# Editing an antibody against BAF nuclear assembly factor 1

A leucine ends the target sequence, its greasy side chain lying just past a helix. It belongs to a largely hydrophobic site on BAF nuclear assembly factor 1 from Osteoglossocephalai, approached here by an antibody Fv. Every structure and binding effect described below is computed, not measured.

Target: MSSTSQKHKDFVAEPMGEKKVTALAGIGDALGKRLEDKGFDKAYVVLGQFLVLKKDEELFRDWLKDTCSANSKQQGDCYGCLREWCDSFL

Starting design: VH: EVQLQQSGPELVKPGASVKMSCKASGYTSDLVLFNWVKQSHGKSLEWIGRIVLINRKAFYNQKFKGKATLTVDKSSRTAHMELRSLTSADSALYFCVRAPIEEVGVLDYWGQGTTVTVSS VL: DILLTQSPAILSVSPGERVSFSCRASQSINNLLHWYQQRTNGSPRLVIKYASTLVSGIPSRFSGSGSGTDFTLSINSVESEDIADYYCQQNYKKPLTFGGGTKLEIK

In silico complex, binder last:
């Protein structure tokens, strides 16, 4: 239970709805644009990928790196955000 | 436009098992959940659990662990629920409810229900 | 489990009157509270989501309010087609839970 960003806290507090991919912790405008260019324009589309990868941390982090050039911190923040959201709502 | 067709009523003996189905048709995506809800004669509603179509992972209300088993056939978009070791307390109307994953927990597409009657 | 308490059990009103349904949660659930209508022999139908958002296709005489622990569904001018049982449901914490329902009758 480490300190987490406000962006993380906001994301996990409710169903994600039609929120843009930039609502995910670790995903700013630059990474968001790259994800959108590859068809990942909504947070729930990235959630779909996370679920296809069986919520595996290493596979998801690698996918994020390969897909939008996320660095290690961004990968971890996004993974943690999606993991906690799934624990809360699924 | 989305339609959920549930299997027909079941009359079964105590101790038996029953497996019911819920087929989704119309415009749908793989990012959906199938929820199951029990409605007893007093009209009370109880959430049994849900299954996520894309990875076939099921999640259960603790009360129904051991009683219900949820599965899904992704290719036919058909969810199934099996109830085992039936007793008269299991006699109820069982709804299949589909929702998109982004609005998880908002139960907006209900099937017509499957009546299970357990008689000795 | 989060308990949702609906009151009263039965509301009996004349056509054209305003009616309000109450749902109280045993702990704060923010706005993660949804309302359903179930007519005799029918399936539940979503009326209000997220406490106050009217669902597409539901008449504008329906409205919802509240947040935290106290929630209200209102029908501004009741019509005969509104005769039904009304349920609240939360998805703040698993398991999902429903209120016990309020039956609407027309005098």
């Amino acid at each position: 239970m480490s300190s987490t960003s406000q962006k993380h806290k906001d994301f996990v507090a409710e169903p994600m709805g039609e929120k843009k991919v930039t609502a995910l912790a670790g995903i700013g405008d630059a990474l968001g644009k790259r994800l959108e260019d590859k068809g990942f324009d909504k947070a729930y589309v990235v959630l779909g990928q996370f679920l296809v990868l069986k919520k595996d941390e290493e596979l998801f982090r690698d996918w994020l790196k390969d897909t939008c050039s996320a660095n290690s911190k961004q990968q971890g923040d996004c993974y943690g955000c999606l993991r906690e959201w799934c624990d809360s709502f699924l | 436009e989305v339609q959920l067709q549930q299997s027909g009523p079941e009359l079964v003996k105590p101790g038996a098992s029953v497996k019911m189905s819920c087929k989704a048709s119309g415009y749908t995506s793989d990012l959906v959940l199938f929820n199951w809800v029990k409605q007893s004669h007093g009209k009370s509603l109880e959430w049994i659990g849900r299954i996520v179509l894309i990875n076939r992972k099921a999640f259960y209300n603790q009360k129904f662990k051991g009683k219900a088993t949820l599965t899904v056939d992704k290719s036919s978009r058909t969810a199934h629920m099996e109830l085992r070791s039936l007793t008269s307390a299991d006699s109820a109307l069982y709804f299949c409810v589909r929702a998109p994953i982004e609005e998880v927990g908002v139960l907006d597409y209900w099937g017509q229900g499957t009546t299970v009657t357990v008689s000795s | 489990d989060i308990l949702l308490t609906q009151s009263p059990a039965i509301l009996s009103v004349s056509p054209g009157e305003r009616v309000s349904f109450s749902c109280r949660a045993s702990q704060s659930i923010n706005n993660l509270l949804h309302w359903y209508q179930q007519r005799t022999n029918g399936s539940p139908r979503l009326v209000i989501k997220y406490a106050s958002t009217l669902v597409s296709g539901i008449p504008s005489r329906f409205s919802g309010s509240g947040s935290g622990t106290d929630f209200t569904l209102s029908i501004n001018s009741v019509e005969s087609e509104d005769i039904a049982d009304y349920y609240c449901q939360q998805n703040y914490k698993k398991p999902l839970t429903f209120g016990g329902g309020t039956k609407l009758e027309i005098k």

Numbering runs sequentially along each chain. Antibody residues carry VH or VL; all others are the target's. Each mutant is built from and compared with the parent, the best design so far.

Initially, VH Ile101 and VH Val104 in CDR-H3 reach target Leu47, Trp85, Phe89 and Leu90. CDR-H2 covers Leu51 and Val52, while the light chain touches Pro15 and Leu90.

## VH p.Ile101Arg + p.Val104Leu

What do arginine and leucine do in CDR-H3? The mutant comes out far behind in the prediction. VH Ile101 in the parent packs against Leu47 and Leu90, and VH Val104 against Pro15, Trp85 and Phe89. The mutant has no reliable pose, so explanations are inferences: arginine brings charge to a greasy patch, and leucine may crowd it.

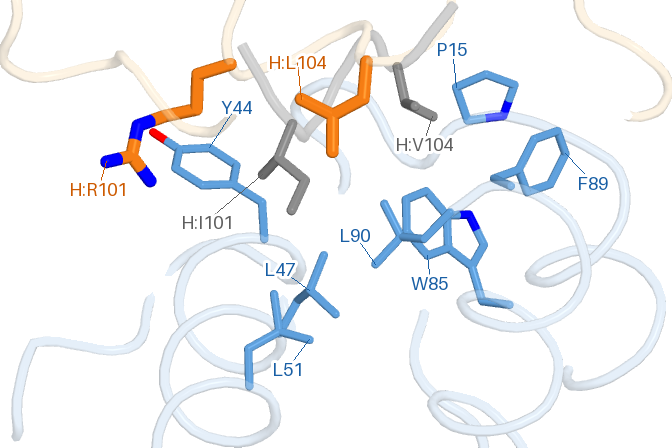
VH p.Ile101Arg + p.Val104Leu overlaid on the parent's pose near Leu47, Trp85 and Phe89, with old side chains gray, new ones orange and target residues blue. These views use one predicted model apiece and draw its polar contacts as dashes; the text goes by what most predictions agree on, which may be fewer bonds.

## VH p.Leu33Pro + p.Val104Tyr

How does a CDR-H1 proline fare with a CDR-H3 tyrosine? The pair is predicted to diminish binding sharply. The parent's VH Leu33 only grazes Leu90, and the mutant cannot be placed with confidence. Proline could distort its loop, or tyrosine could overfill valine's space beside Trp85 and Phe89.

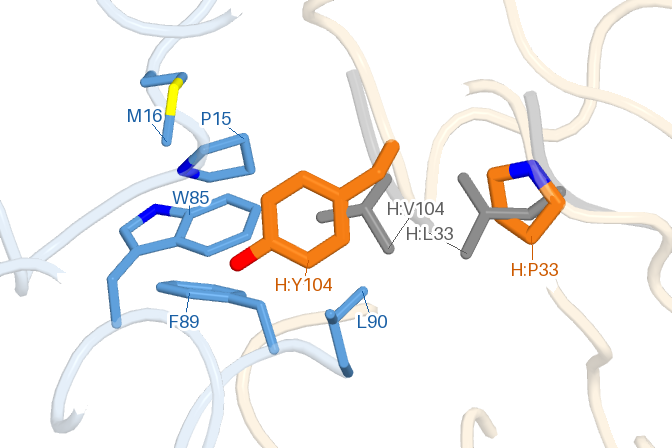
VH p.Leu33Pro + p.Val104Tyr overlaid on the parent's pose near Trp85, Phe89 and Leu90.

## VH p.Glu102Leu + p.Val104Leu

What about two leucines in CDR-H3? This mutant is much less likely to bind, by the model. VH Glu102 makes a backbone-to-backbone hydrogen bond with Gly17 and leans on Tyr44, but sits near the like-charged Glu18. Leucine removes that charge, yet no dependable pose emerges. Suspicion falls on the recurring enlargement of VH Val104.

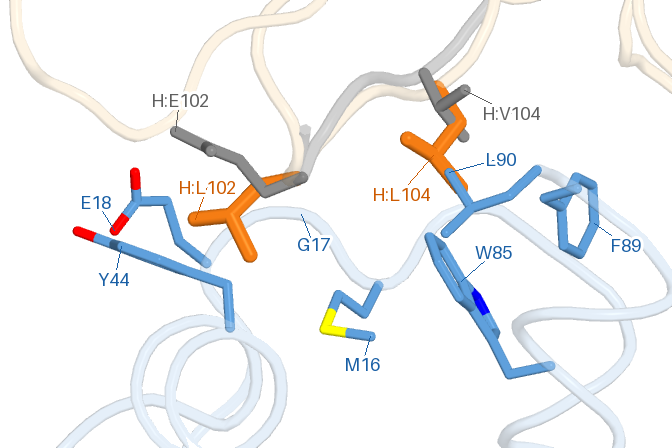
VH p.Glu102Leu + p.Val104Leu overlaid on the parent's pose near Gly17, Glu18 and Trp85.

## VH p.Phe59Asn + VL p.Leu32Phe

What if CDR-H2 loses a ring and CDR-L1 gains one? The mutant comes out behind in the prediction. VH Asn59 still meets Leu90, though with a smaller, polar side chain. VL Phe32 keeps leucine's contact with Pro15 and adds Glu14. The extra reach brings no net reward, and the contacts do not identify which edit costs.

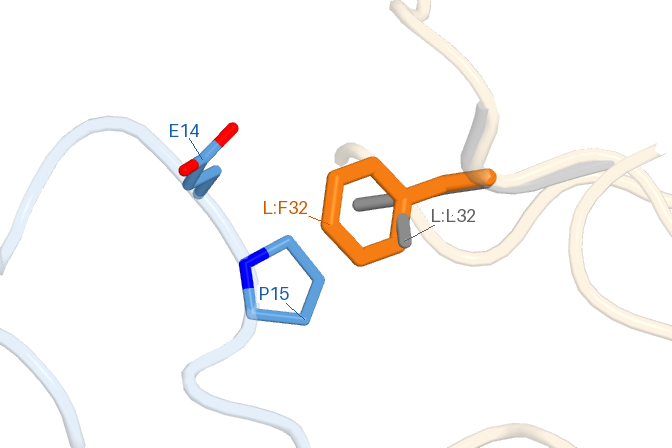
VL p.Leu32Phe beside Glu14 and Pro15, with the parent laid onto the mutant's pose.

## VH p.Glu102Met + p.Val104Pro

How do methionine and proline fare in CDR-H3? They are predicted to boost binding greatly, and the mutant becomes the parent. VH Met102 keeps the Gly17 bond and Tyr44 contact without a negative charge near Glu18. VH Pro104 retains Trp85 and Phe89, trading Pro15 for Leu90. Nearby, VH Ile101 gains Leu51 and VH Leu33 settles against Leu90. Proline's compact ring may steady the loop, though either edit could contribute.

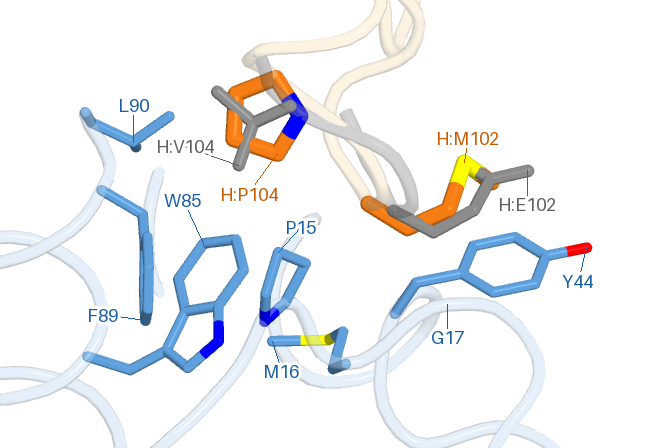
VH p.Glu102Met + p.Val104Pro with Gly17, Tyr44, Trp85, Phe89 and Leu90.

## VH p.Ile54Leu + p.Pro104Ile

What follows from exchanging one hydrophobic residue for another at both positions? The model predicts a strongly destabilized complex. VH Leu54 in CDR-H2 keeps Val52 but swaps Leu51 for Gly48. VH Ile104 adds Pro15 to proline's partners, yet the newly acquired contacts of VH Leu33 and VH Ile101 vanish. Shape seems to matter as well as greasiness.

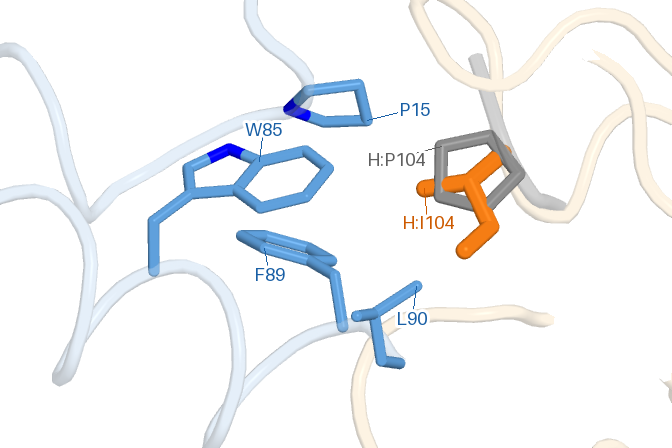
VH p.Pro104Ile with Pro15, Trp85, Phe89 and Leu90.

## VH p.Val52Ala + VL p.Leu32Asn

What happens with alanine in CDR-H2 and asparagine in CDR-L1? Predicted binding is greatly diminished. In the parent, VH Val52 brushes Leu51 and VL Leu32 rests on Pro15. The mutant lacks a trustworthy pose; both edits remove hydrophobic surface, plausibly loosening two separate parts of the interface.

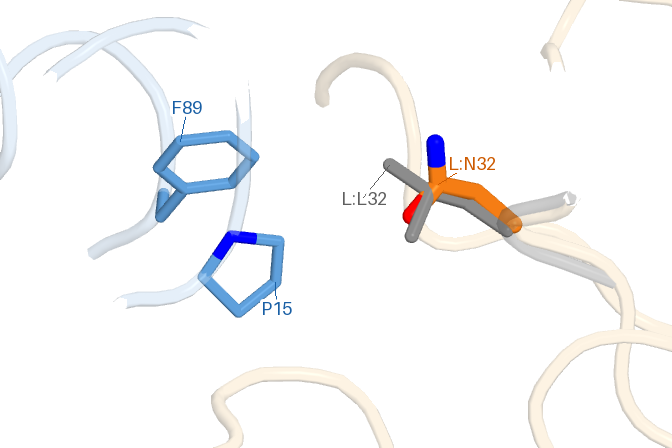
VL p.Leu32Asn overlaid on the parent's pose near Pro15 and Phe89.

## VH p.Ile101Val + VL p.Asn91Asp

What do these two close substitutions change? The mutant comes out about level in the prediction, so the parent stays. VH Val101, one carbon shorter, holds Leu47 and Leu51 but releases Leu90, as do VH Leu33 and VH Phe59. VL Asp91 in CDR-L3 skims Pro15 and Phe89 just as asparagine does. VH Leu31 gains Gly48, while VH Lys57 nears the like-charged Lys55. Some Leu90 packing appears dispensable.

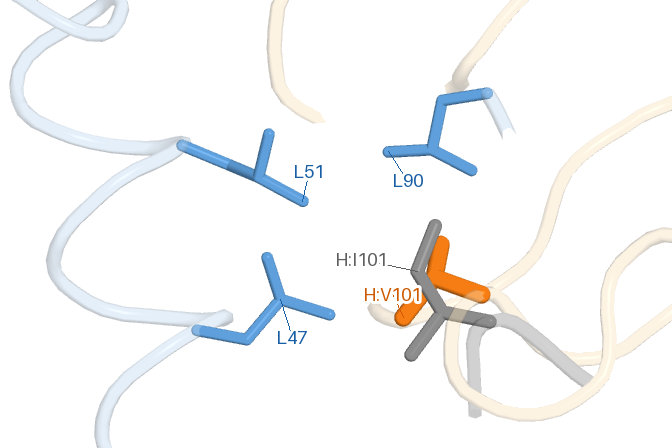
VH p.Ile101Val with Leu47, Leu51 and Leu90.

## VH p.Arg50Ile + p.Met102Thr

How do isoleucine in CDR-H2 and threonine in CDR-H3 compare with the parent? The mutant is less likely to bind, by the model. VH Arg50 hydrogen-bonds to the Phe89 backbone, which an isoleucine side chain cannot do. VH Thr102 preserves the Gly17 and Tyr44 contacts, and Pro15 passes from VL Leu32 to VH Pro104 and VL Tyr50. The missing hydrogen bond is a plausible cost.

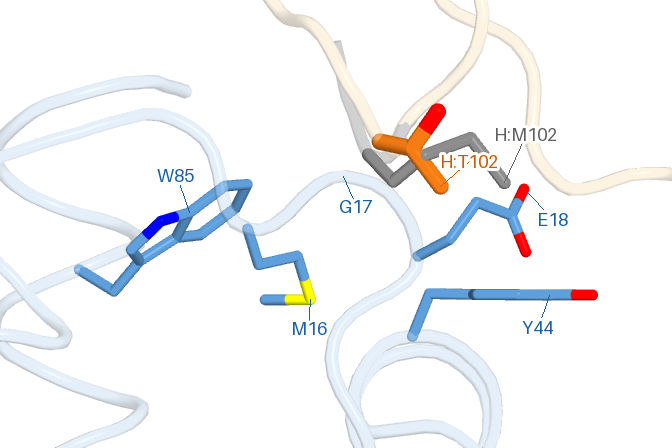
VH p.Met102Thr with Gly17, Glu18 and Tyr44.

## VH p.Val52Leu + p.Arg56Asp + p.Pro100Leu

What comes of editing CDR-H2 twice and CDR-H3 once? The mutant comes out ahead in the prediction and becomes the parent. The longer VH Leu52 packs against Leu51, which valine hardly reaches, although VH Ile101 loses Leu51 and VH Leu33 loses Leu90. VH positions 56 and 100 make no lasting target contact before or after. The new packing may explain the gain, but charge or loop shape could contribute.

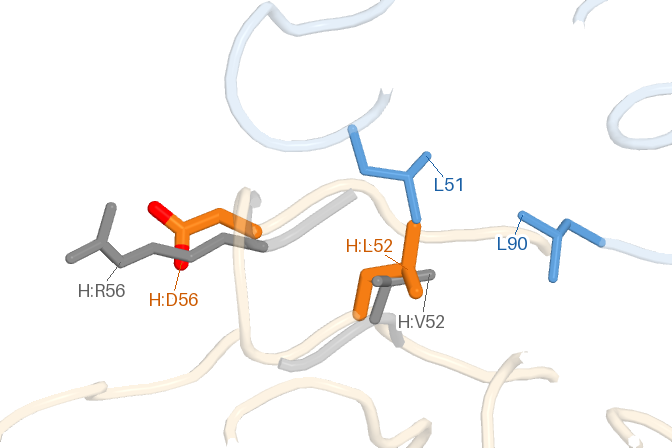
VH p.Val52Leu + p.Arg56Asp with Leu51 and Leu90.

## VL p.Val55Glu + p.Lys94Arg

What do glutamate in CDR-L2 and arginine in CDR-L3 do? Predicted binding is essentially unchanged, and the parent is kept. VL position 55 has no consistent target partner either way. VL Arg94 repeats lysine's packing on Leu90 and its hydrogen bonds to the Asp87 and Leu90 backbones, suggesting that either long, positive side chain serves.

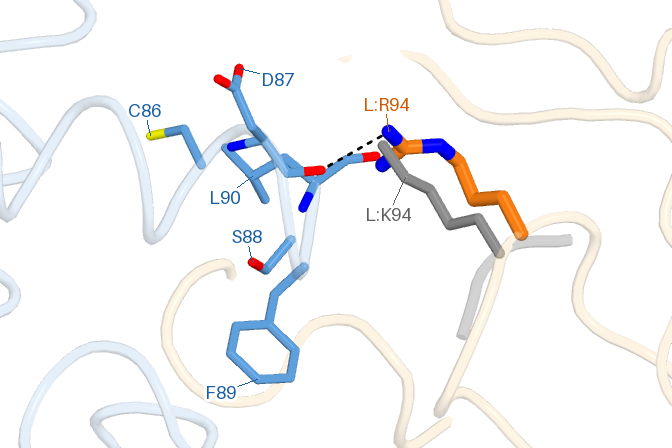
VL p.Lys94Arg with Asp87 and Leu90.

## VH p.Phe59Tyr + VL p.Leu32Trp

How does the model treat tyrosine and tryptophan here? It predicts a large destabilization of the complex. VH Tyr59 keeps Leu90, VL Trp32 extends from Pro15 to Glu14, and VH Ile101 regains Leu51. These contacts do not explain the drop, though this is another losing mutant with an aromatic ring at VL position 32.

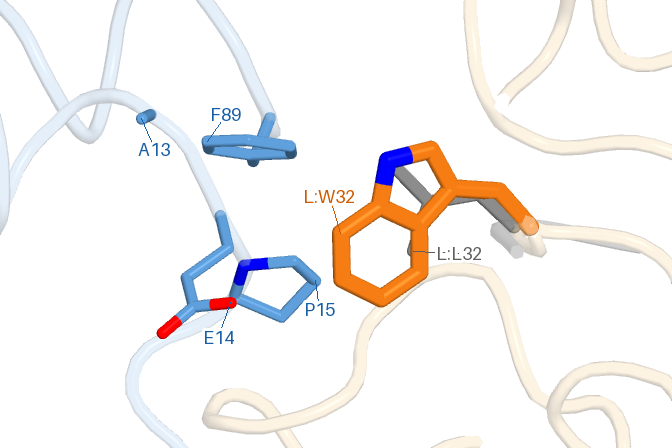
VL p.Leu32Trp with Glu14, Pro15 and Phe89.

## VH p.Arg50Lys + p.Leu52Tyr

What about lysine and tyrosine in CDR-H2? The prediction puts this mutant far behind. With no convincing pose, neither the parent's bond to Phe89 nor its VH Leu52 packing on Leu51 can be followed. Lysine keeps the charge but lacks arginine's reach and forked tip, while tyrosine may be too bulky.

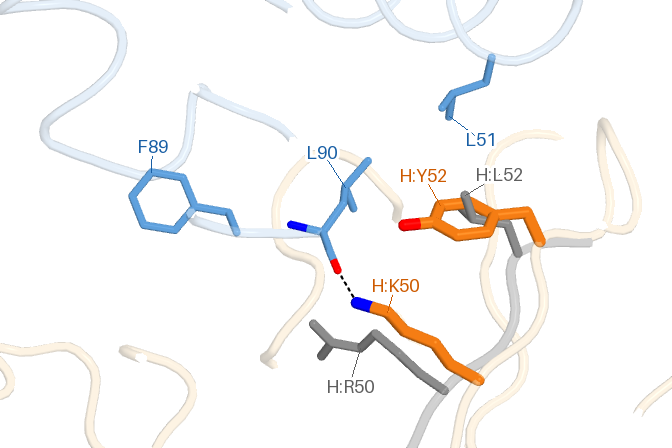
VH p.Arg50Lys + p.Leu52Tyr with Leu51, Phe89 and Leu90.

## VH p.Leu52Ile + p.Phe59Leu + VL p.Tyr50Asp

Where do these edits to CDR-H2 and CDR-L2 lead? The mutant is about as likely to bind as the parent, by the model, and is not carried forward. VH Ile52 keeps Leu51 and adds Leu90, from which VH Leu59 largely withdraws. VL Asp50 gives up tyrosine's faint touch on Pro15, and VH Ile101 regains Leu51. Gains and losses may cancel.

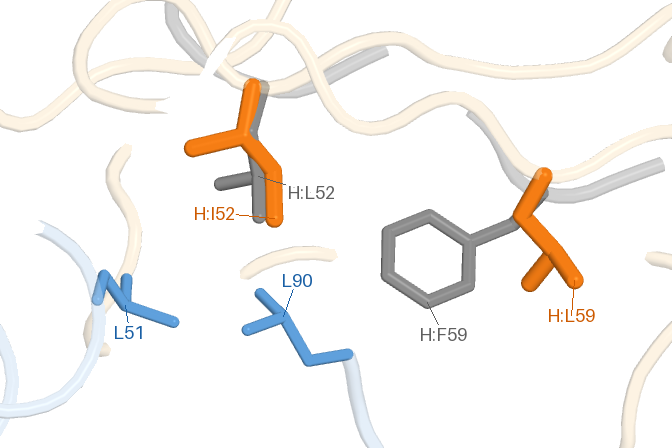
VH p.Leu52Ile + p.Phe59Leu with Leu51 and Leu90.

## VH p.Leu33Ile + p.Ile54Tyr

What is the effect of isoleucine in CDR-H1 with tyrosine in CDR-H2? Together they are predicted to diminish binding severely. VH position 33 still just grazes Leu90, but VH Tyr54 loses Val52. Leu51 loses VH Leu52 and the hydrogen bond from VH Asn55 to its backbone, and VH Leu31 leaves Tyr44. CDR-H3 gains contacts with Met16, Leu51 and Leu90, apparently too little to offset a displaced CDR-H2.

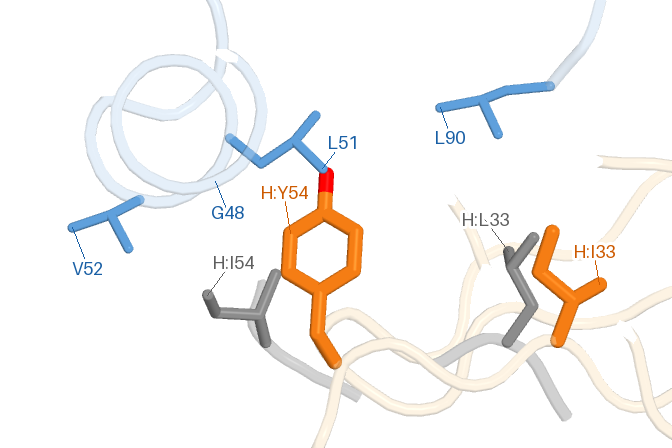
VH p.Leu33Ile + p.Ile54Tyr with Leu51, Val52 and Leu90.

## VH p.Ile54Gln + p.Ile101Thr + VL p.Tyr50Phe

What if two isoleucines turn polar and a tyrosine sheds its hydroxyl? The mutant is far less likely to bind, by the model. VH Gln54 loses Val52, VH Thr101 scarcely reaches Leu47, and VH Leu52 and VH Asn55 again release Leu51. VL Phe50 gains Pro15 and VH Leu33 gains Leu90, but the hydrophobic helix probably needs nonpolar partners.

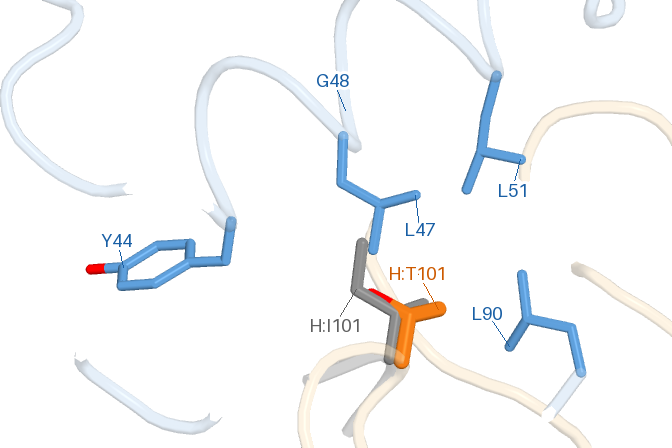
VH p.Ile101Thr with Leu47, Leu51 and Leu90.

## VH p.Leu52Tyr + p.Ile101Pro

How does tyrosine in CDR-H2 combine with proline in CDR-H3? The pair is predicted to destabilize the complex greatly. The replaced residues cover Leu51 and Leu47 respectively, and the mutant's pose is uncertain. Tyrosine may again crowd the helix, while proline could bend CDR-H3 away from it.

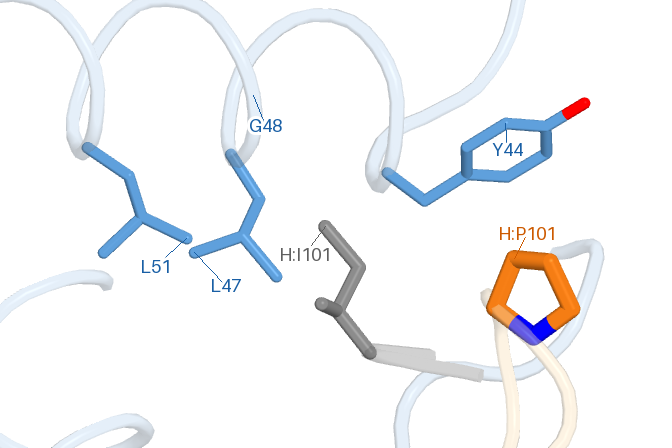
VH p.Ile101Pro overlaid on the parent's pose near Tyr44, Leu47 and Leu51.

## VH p.Lys57Glu + p.Met102Glu

What do two glutamates do, one restoring a starting residue? They are predicted to boost binding, and the mutant becomes the parent. VH Glu57 in CDR-H2 forms a salt bridge with Lys55, where lysine has no steady partner. VH Glu102 keeps the Gly17 and Tyr44 contacts but returns negative charge near Glu18. The bridge is the likelier benefit, though it is not tested alone.

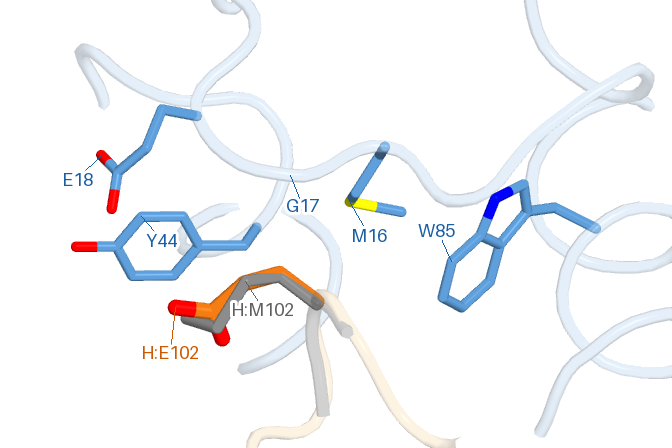
VH p.Met102Glu with Gly17, Glu18 and Tyr44.

## The resulting design

That mutant is the best overall, far ahead of the start in the prediction and with a confidently modelled interface. It carries VH p.Val52Leu + p.Arg56Asp + p.Lys57Glu + p.Pro100Leu + p.Val104Pro.

Final design: VH: EVQLQQSGPELVKPGASVKMSCKASGYTSDLVLFNWVKQSHGKSLEWIGRILLINDEAFYNQKFKGKATLTVDKSSRTAHMELRSLTSADSALYFCVRALIEEPGVLDYWGQGTTVTVSS VL: DILLTQSPAILSVSPGERVSFSCRASQSINNLLHWYQQRTNGSPRLVIKYASTLVSGIPSRFSGSGSGTDFTLSINSVESEDIADYYCQQNYKKPLTFGGGTKLEIK

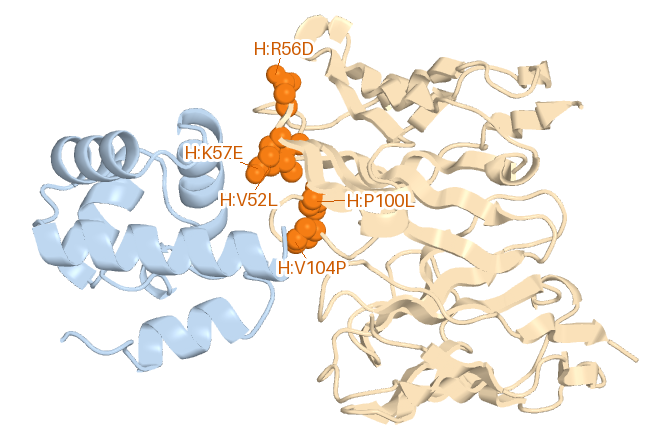
The whole final complex, target pale blue and binder pale orange, with side chains that differ from the start as orange spheres.

## What this target wants

The predictions favor closely fitted aliphatic side chains, with the caution that every edit is tested in company. Target Trp85, Phe89 and Leu90 suit a compact proline at VH 104. Leu47, Leu51 and Val52 suit isoleucine or valine at VH 101, leucine or isoleucine at VH 52, and isoleucine at VH 54. Tyr44 takes VH Leu31, and Pro15 takes VL Leu32.

Around that core, the model favors arginine at VH 50 and lysine or arginine at VL 94 for the backbone at the target's end, VH Asn55 for the Leu51 backbone, and glutamate at VH 57 opposite Lys55. VH 102 bonds to Gly17 through its backbone and accepts glutamate or methionine.

The predictions disfavor larger side chains at VH 104, aromatic rings at VH 52, VH 54 and VL 32, polar residues against the hydrophobic helix, and replacement of VH Arg50.